The target is 2-dehydropantoate 2-reductase from Moritella: MANWNILGAGAIGHFFAEKLLKSGQHAAFILRPKSEAHIRTFNVEDLNGGHSSNTVMAQPNLTPKCDFLLVTLKAQHVLPALTLLQSQIDKHCCIVLLHNGMGTAEQAEKLFPRNAIIVGTTSNGVLKLSDDHIRHTGAGVTWFGAFNNQAKRYKDIASQLFALEELAWCEDIREKLWLKLVINCAINPLTALHQCKNGVLASPALYPHVVKVVQELALVCEKARLPWSYSELQAQVDNVIERTAENFSSMHQDHYFNRQSEIDYITGYVLKVANAYSIDIPTNKALYDQIKQHDTELA

The starting binder was an 85-residue minibinder: MKDEDDWPEDELDFLLELIEYLRENPDELKKLSKEVMEILVDYFKNNPDLKDIVEKFQKKNKDFFTEEGFQKFIEEILEYFDENE

Structure prediction before any mutation:
């Protein structure tokens, strides 16, 4: 039985709080420092329409013993929040990063060089209907894996702590993260800029842009020695567009509600990697610049 | 529009809490690498209430990503908000 602290009380944070409780773990939400501690009761509606009622402590400080810090914040908030909590995170705390995009694990390791860092990715669809009601809207799998050597000892944790079918340990999590990154680069900026559902990207007007994004990223993946050809990447992107045709992307939602997006940890991350390999990715660059222009004008 | 988390709900208050934390905890500020400092400055600059003061400081201080330089940066932001509160 481990003590989990969850940093991020969005849809994913609540979804995993319920999973941890069902697995016999202790869980608490970590709120902003000025917040008052309180008991949070919330409902999770499963894929079959079943409901669970769940109760956790929500508090502004980490618990005295924190075995795992699960971070489900948007990528851009991860390092600032970890910095604010820096004095409370001891060297035995395992940091578990579960959010869209890449780059935060490198940043977290610079701040916490002695801590184990686990990274994860999830394909579950989860909707937060209200502060106390979560709906699991799409079946998926959550993969966890070691970012650094200290985290390798946790490879049996998913099988022991998350005895649920949809959670798994991945020996090469980098491959899973990069595949999702390519998919997000191809879908998220375009749906945000065009204010459309994912399925609209299959249209003659937009699909050529999807193809150009994926062609550019296939070159980056080749240089990074990732195991996918262009045709494999394009097939995966096309499959996600079809399977989620009626969904809005998270970046679309950020754009629609005038919120800062995760673009720096999605397209921005790939731009940094491409630059390090001296690869031009002009379609991705143009999409990045357009999203950044919109995000800056919100200020 | 249900996928929000608690932390960005009042971003200015969060940012000022972080800045105050770093002033009050110099041993923790000392642990920040140049790269971490750069990321935090970019994060502050995305907030409309901080953008102008951050950019003004950057114009006067081309490379402040040292312990002493970042301490000066933190103090200048806090002084700005103390004077304008």
């Amino acid at each position: 039985m481990a003590n989990w602290n969850i940093l991020g009380a969005g849809a994913i944070g609540h979804f995993f709080a319920e999973k941890l409780l069902k697995s016999g773990q202790h869980a608490a939400f970590i709120l902003r420092p000025k917040s008052e501690a309180h008991i949070r009761t919330f409902n999770v509606e499963d894929l079959n329409g079943g409901h669970s009622s769940n109760t956790v402590m929500a508090q502004p400080n980490l618990t005295p013993k924190c075995d795992f810090l699960l971070v489900t914040l948007k990528a851009q908030h991860v390092l600032p929040a970890l910095t604010l909590l820096q004095s409370q995170i001891d060297k035995h705390c395992c940091i578990v990063l579960l959010h869209n995009g890449m780059g935060t694990a490198e940043q977290a390791e610079k701040l916490f060089p002695r801590n184990a860092i686990i990274v994860g990715t999830t394909s579950n669809g989860v909707l937060k209907l209200s502060d106390d009601h979560i709906r699991h809207t799409g079946a998926g799998v959550t993969w966890f894996g070691a970012f650094n050597n200290q985290a390798k000892r946790y490879k049996d944790i998913a099988s022991q702590l998350f005895a649920l079918e949809e959670l798994a340990w991945c020996e090469d999590i980098r491959e899973k993260l990069w595949l999702k990154l390519v998919i997000n680069c191809a879908i998220n900026p375009l749906t945000a800029l065009h204010q459309c559902k994912n399925g609209v990207l299959a249209s003659p007007a937009l699909y050529p842009h999807v193809v150009k994004v994926v062609q550019e990223l296939a070159l980056v993946c080749e240089k990074a020695r990732l195991p996918w050809s262009y045709s494999e990447l394009q097939a995966q992107v096309d499959n996600v567009i079809e399977r989620t045709a009626e969904n809005f992307s998270s970046m679309h939602q950020d754009h629609y509600f005038n919120r800062q997006s995760e673009i720096d940890y999605i397209t921005g991350y790939v731009l940094k990697v491409a630059n390090a390999y001296s690869i031009d990715i002009p379609t991705n660059k143009a999409l990045y610049d357009q999203i950044k222009q919109h995000d800056t004008e919100l200020a | 529009m249900k996928d929000e988390d608690d932390w960005p709900e009042d971003e200015l208050d969060f940012l000022l809490e972080l800045i105050e934390y770093l002033r009050e905890n110099p041993d923790e500020l000392k642990k920040l690498s140049k790269e971490v400092m750069e990321i935090l400055v970019d994060y502050f600059k995305n907030n409309p209430d901080l953008k102008d003061i951050v950019e003004k400081f950057q114009k006067k201080n081309k490379d402040f990503f040292t312990e002493e330089g970042f301490q000066k940066f933190i103090e200048e932001i806090l002084e700005y908000f103390d004077e304008n509160e």

The site centered on a target helix bearing His77, Leu79, Pro80, Ala81 and Leu84. The binder's first helix met it through Phe14, Leu18 and Tyr21, and its third through Val36, Ile39, Leu40 and Tyr43. Trp7, on the binder's N-terminal loop, lay between that helix and the target's Leu7, Leu31 and Arg32. All structures and outcomes here were computed, and none was confirmed by experiment.

## Design 1: Asp6→Tyr

Asp6, in the binder's N-terminal loop, only grazed target Ala9, Leu31 and Arg32. With tyrosine, predicted affinity was essentially unchanged. The ring lay against target Ala9, Phe29, Leu31 and Ala58 and hydrogen-bonded to His38, but the added contact brought no evident benefit.

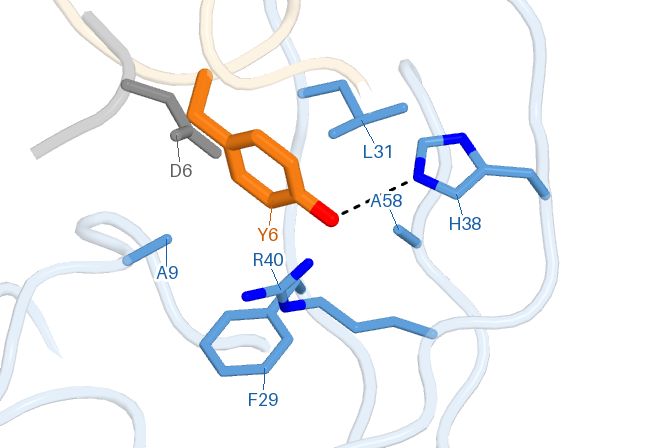
Asp6→Tyr, with the old side chain gray, the new one orange, and target residues including Phe29, Leu31 and His38 blue. Dashes in these pictures mark polar contacts in a single prediction; the description keeps to bonds found in a majority of the models.

## Design 2: Glu28→Arg

Glu28, in the binder's second helix, touched target Gln86 and Ser87, its backbone hydrogen-bonding to Gln86. The arginine version was predicted to bind worse. Arg28 kept only the Ser87 contact, and binder Glu17 left target Lys34. Losing the hold on Gln86 may explain the decline.

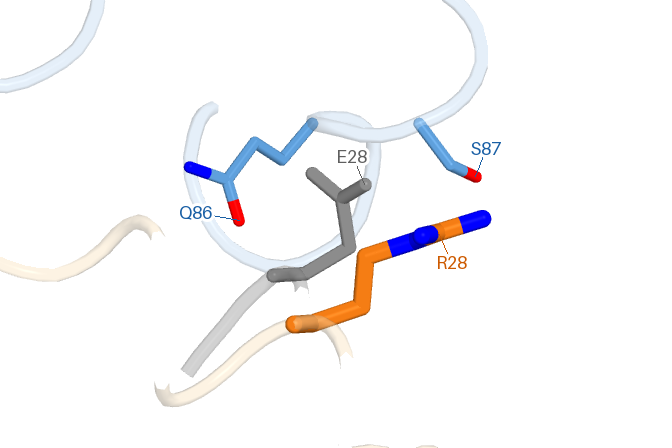
Glu28→Arg beside target Gln86 and Ser87.

## Design 3: Met1→Thr

The binder's first residue had no lasting contact with the target. Swapping it for threonine left the ranking about level. Thr1 merely brushed target Asp131, probably too lightly to matter.

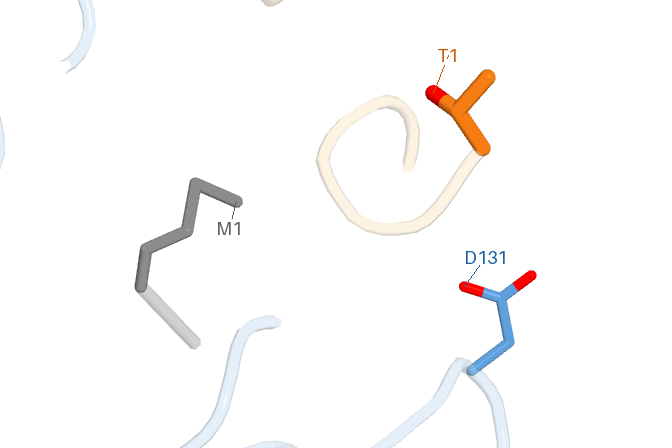
Met1→Thr near target Asp131, with the old binder overlaid on the new pose.

## Design 4: Ile39→Ser

Ile39, in the binder's third helix, rested against target Leu79 and Gln107. Predicted affinity increased with serine, and this became the parent sequence. Ser39 hydrogen-bonded to Gln107 and binder Leu40 reached Leu79, although binder Glu35 lost its salt bridge to target Lys110. A small hydroxyl side chain may suit the glutamine's polar amide, with the neighboring leucine taking over the nonpolar contact.

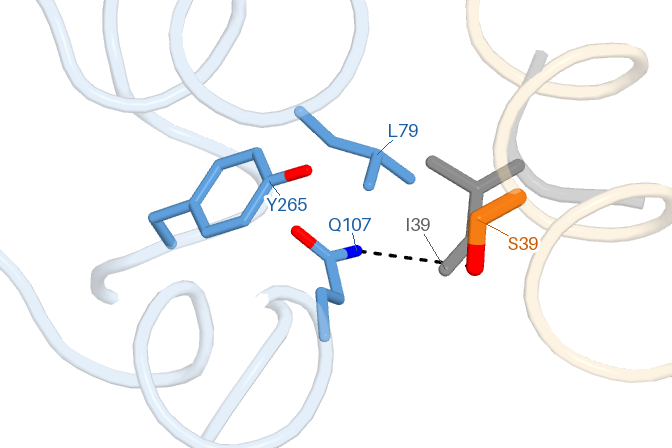
Ile39→Ser with target Leu79, Gln107 and Tyr265.

## Design 5: Glu11→Thr + Glu17→Phe

In the binder's first helix, Glu11 touched target His77 and Gln260, while Glu17 formed a salt bridge with Arg32 and touched Leu84. Predicted binding was far weaker after the two swaps. Thr11 kept both contacts and hydrogen-bonded to target Gln76, and Phe17 lay against Arg32, Pro33 and Leu84. The salt bridge was gone, and binder Phe14 lost target Leu84. The missing charge pair likely contributed, though neither swap was tested alone.

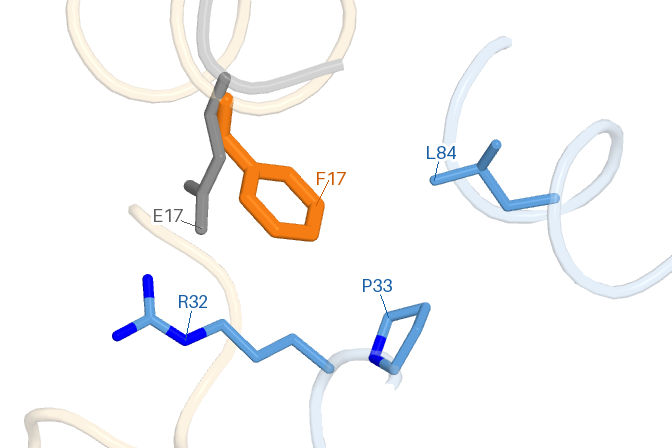
Glu17→Phe with target Arg32, Pro33 and Leu84, the old binder overlaid on the new pose.

## Design 6: Asp3→Asn + Glu17→Phe

Binder Asp3 made a salt bridge to target Arg40 and a backbone hydrogen bond to Asp131, while Glu17 paired with target Arg32. Replacing both decreased predicted affinity. Asn3 only skimmed target His38 and Arg40, and Phe17 leaned on Arg32 and Pro33. Binder Asp6 picked up Arg40, apparently too little to make up for the lost charge pairs.

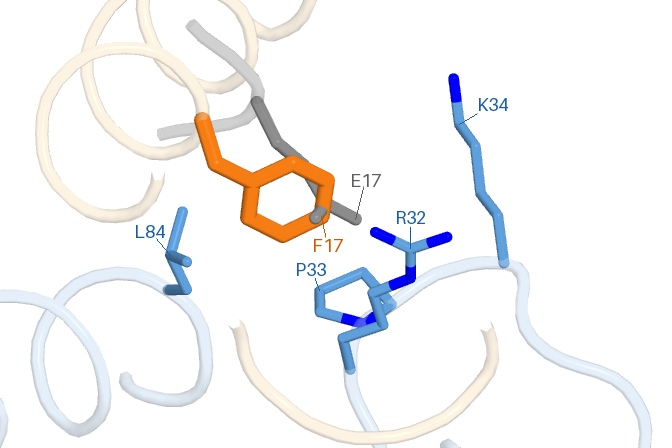
Glu17→Phe among target Arg32, Pro33, Lys34 and Leu84.

## Design 7: Met1→Ser + Glu17→Phe

This design replaced the binder's unengaged Met1 along with Glu17, the partner of target Arg32. It ranked worse than the parent sequence. Ser1 found no stable contact, and Phe17 touched target Arg32, Pro33 and Leu84. Every Phe17 design had lost the Arg32 salt bridge and drawn binder Phe14 off Leu84, suggesting that a ring here was a poor substitute for the acid.

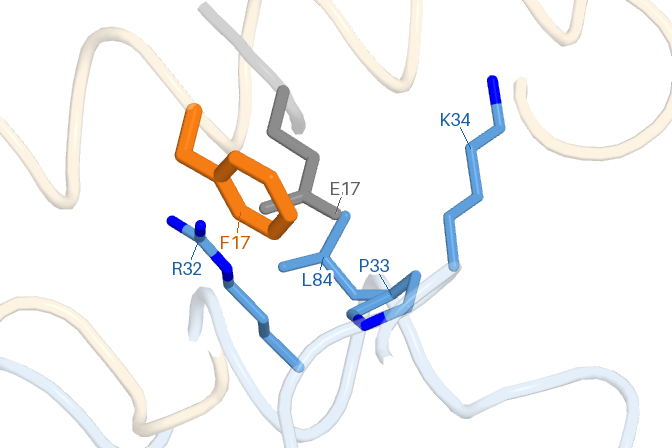
Glu17→Phe facing target Arg32, Pro33, Lys34 and Leu84.

## Design 8: Trp7→Phe + Tyr43→Ile

Binder Trp7 sat in a largely nonpolar pocket and hydrogen-bonded to the backbone of target Ile30. Tyr43, in the third helix, touched target Gln76, His77 and Pro80 and hydrogen-bonded to His77. Predicted binding stayed about the same with both swapped. Phe7 retained target Leu7, Leu31, Ala81 and Leu84, Ile43 settled on Leu79 and Pro80, and both hydrogen bonds disappeared. Each swap may have been harmless, or one may have offset the other.

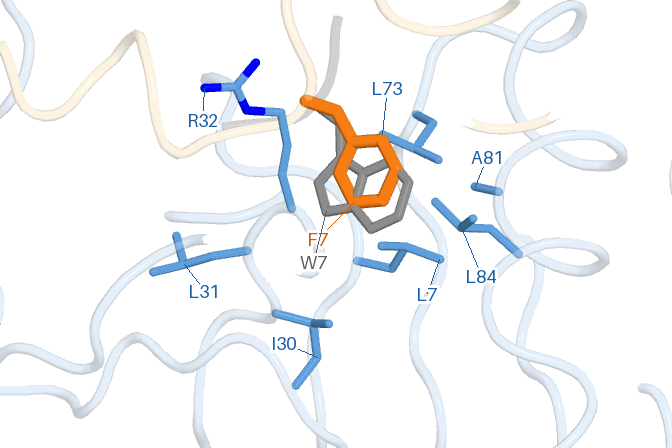
Trp7→Phe amid target residues including Leu7, Ile30, Leu31 and Leu84.

## Design 9: Phe14→Glu

Phe14, in the binder's first helix, covered target Pro80 and Leu84. With glutamate there, predicted affinity decreased sharply. Glu14 formed a salt bridge with target Arg32 but gave up both nonpolar contacts, which the new charge pair apparently could not replace.

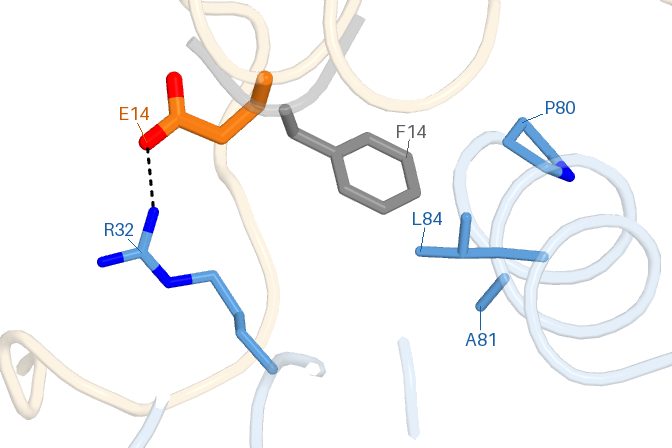
Phe14→Glu with target Arg32, Pro80, Ala81 and Leu84.

## Design 10: Phe14→Gln

The same binder ring over target Pro80 and Leu84 was swapped for a neutral amide. This design was predicted to bind worse. Gln14 hydrogen-bonded to the side chain and backbone of target His77 and still touched Pro80. The penalty was smaller than with glutamate, consistent with a nonpolar patch that tolerates polarity poorly and charge even less.

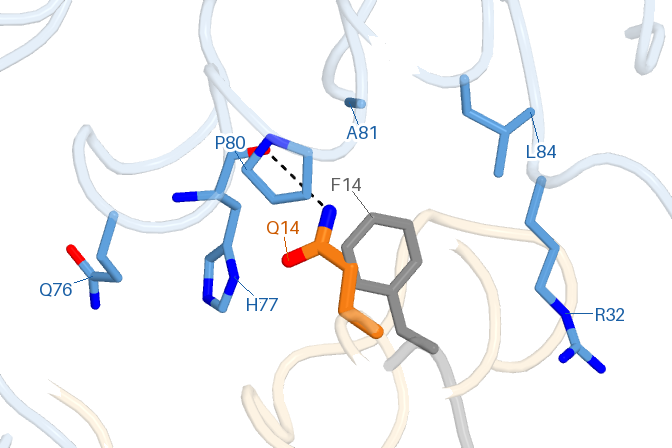
Phe14→Gln near target His77, Pro80, Leu84 and their neighbors.

## Design 11: Asp3→Asn + Tyr43→Ile

Binder Asp3 held target Arg40 and Asp131, while Tyr43 lay against target Gln76, His77 and Pro80. Together these swaps gave stronger predicted binding and a new parent sequence. Asn3 kept the backbone bond to Asp131, and Ile43 sat on target Leu79 and Pro80. Binder Asp6 took over Arg40, Glu4 gained a backbone bond to target Arg32, and Phe14 replaced Trp7 against target Leu73.

Isoleucine plausibly suited the nonpolar patch, and the loop may have settled more favorably. Neither swap can take sole credit, since each had appeared in another pair without a gain.

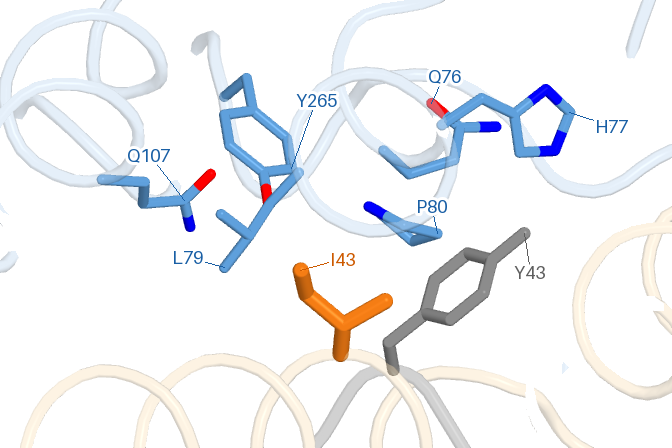
Tyr43→Ile with target residues including Gln76, His77, Leu79 and Pro80.

## Design 12: Leu18→Phe

Leu18, in the binder's first helix, contacted target Pro80, Thr83 and Leu84. Phenylalanine made little difference to predicted affinity. It touched the same residues, while binder Phe14 and Leu15 lost contacts and Glu28 gained hydrogen bonds, perhaps an even trade.

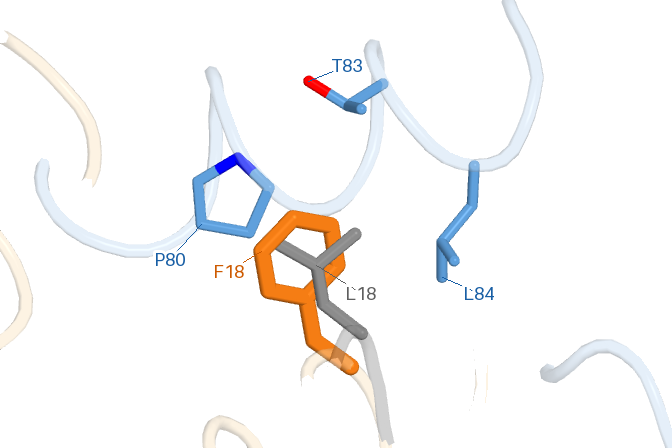
Leu18→Phe against target Pro80, Thr83 and Leu84.

## Design 13: Phe14→Met + Leu18→Phe

In the parent sequence, Phe14 now touched target Leu73, His77 and Ala81, and Leu18 covered target Pro80, Thr83 and Leu84. The double swap ranked worse. Phe18 kept the leucine's partners, but Met14 reached only His77. Because Leu18→Phe alone was neutral, methionine was the likely cause, its flexible chain filling the space less well than a ring.

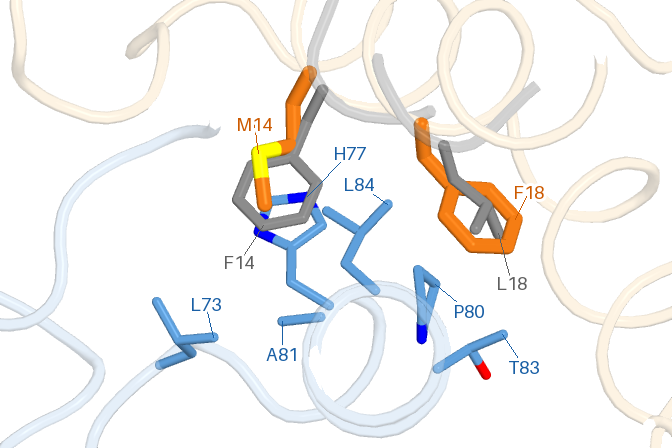
Phe14→Met + Leu18→Phe with target Leu73, His77, Pro80, Ala81, Thr83 and Leu84.

## Design 14: Asp5→Met + Glu28→Arg

Binder Asp5 touched target Ser35 and His38 and shared a backbone hydrogen bond with Arg32, while the backbone of binder Glu28 bonded to target Gln86. Predicted binding was weaker with both replaced. Met5 lay on target Leu31 and His38, Arg28 on Ser87, and both bonds were lost. Glu28→Arg had been unfavorable alone, so it may account for the drop.

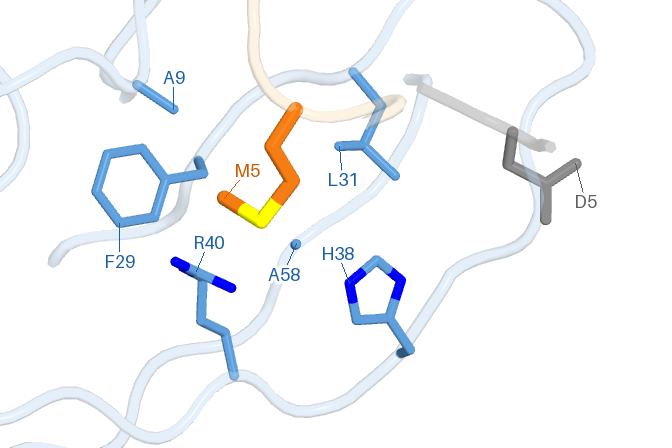
Asp5→Met near target residues including Leu31 and His38, with the old binder overlaid on the new pose.

## Design 15: Asp49→Lys

Asp49, in a loop after the binder's third helix, scarcely reached target Ala299. Reversing its charge left predicted affinity about where it was. Lys49 was just as peripheral, which probably explains the indifference.

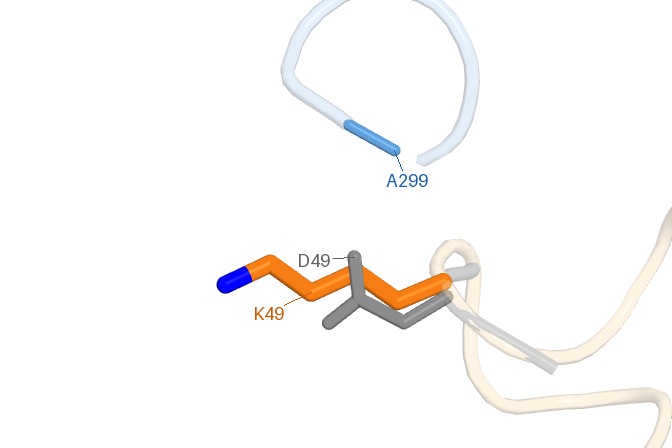
Asp49→Lys near target Ala299.

## Design 16: Met1→Ser

In this parent sequence, Met1 lightly brushed target Asp131. The serine version ranked about the same. Ser1 had no persistent contact, again suggesting that the first side chain contributed little.

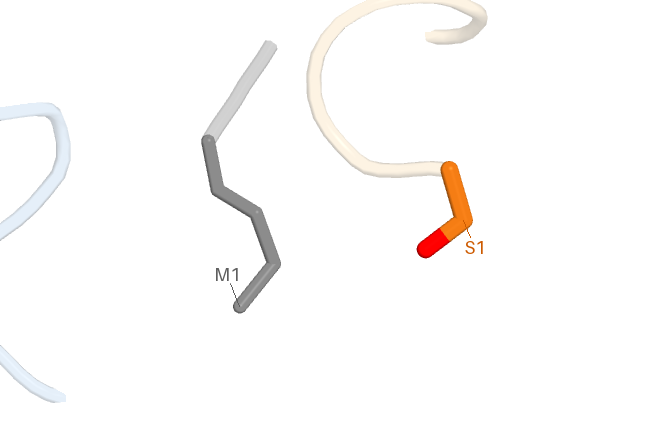
Met1→Ser, with the old binder overlaid on the new pose and no target residue near enough to draw.

## Design 17: Tyr21→Phe

Tyr21, in the binder's first helix, rested on target Leu84 and hydrogen-bonded to its backbone. Removing the hydroxyl left predicted binding essentially unchanged. Phe21 stayed on Leu84, and binder Glu28 gained hydrogen bonds to target Gln86 and Ser87. Either the ring was sufficient or those bonds compensated.

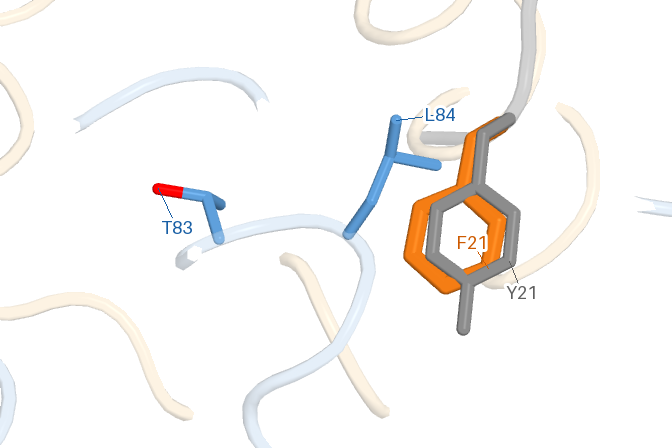
Tyr21→Phe beside target Thr83 and Leu84.

## The final binder and what the target favors

Design 11 was the best overall, carrying Asp3→Asn + Ile39→Ser + Tyr43→Ile: MKNEDDWPEDELDFLLELIEYLRENPDELKKLSKEVMESLVDIFKNNPDLKDIVEKFQKKNKDFFTEEGFQKFIEEILEYFDENE

It was predicted to bind far better than the starting binder, with a confidently modelled interface.

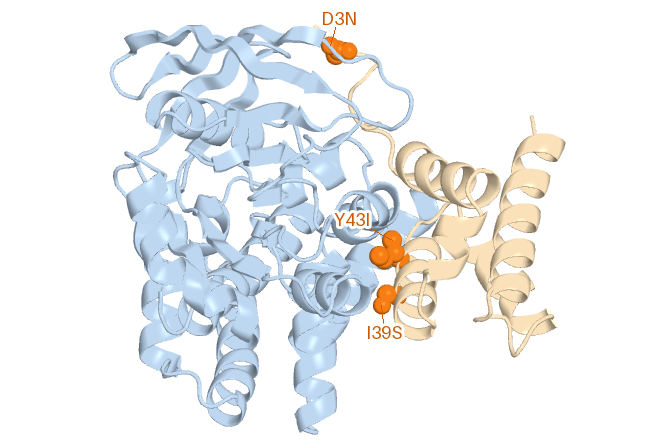
The final complex, with the target pale blue, the binder pale orange and the changed side chains as orange spheres.

The predictions favored a nonpolar binder face over the target's Leu73 to Leu84 stretch. Phe14 was the clearest preference, outranking charged, polar and flexible replacements. Binder positions 7, 18 and 21 supplied large hydrophobic side chains and tolerated phenylalanine, although position 7 was tested only in a pair. On the third helix, the predictions favored serine at 39 beside Leu40, though its bond to target Gln107 was not evident in the final complex. Isoleucine at 43 was favored together with asparagine at 3.

At the edges, the predictions favored keeping binder Glu17 opposite target Arg32 and Glu28 beside target Gln86. They argued against a polar residue at 14, arginine at 28 and, on the evidence of paired swaps, phenylalanine at 17. The swaps tried at binder positions 1, 6 and 49 made little difference.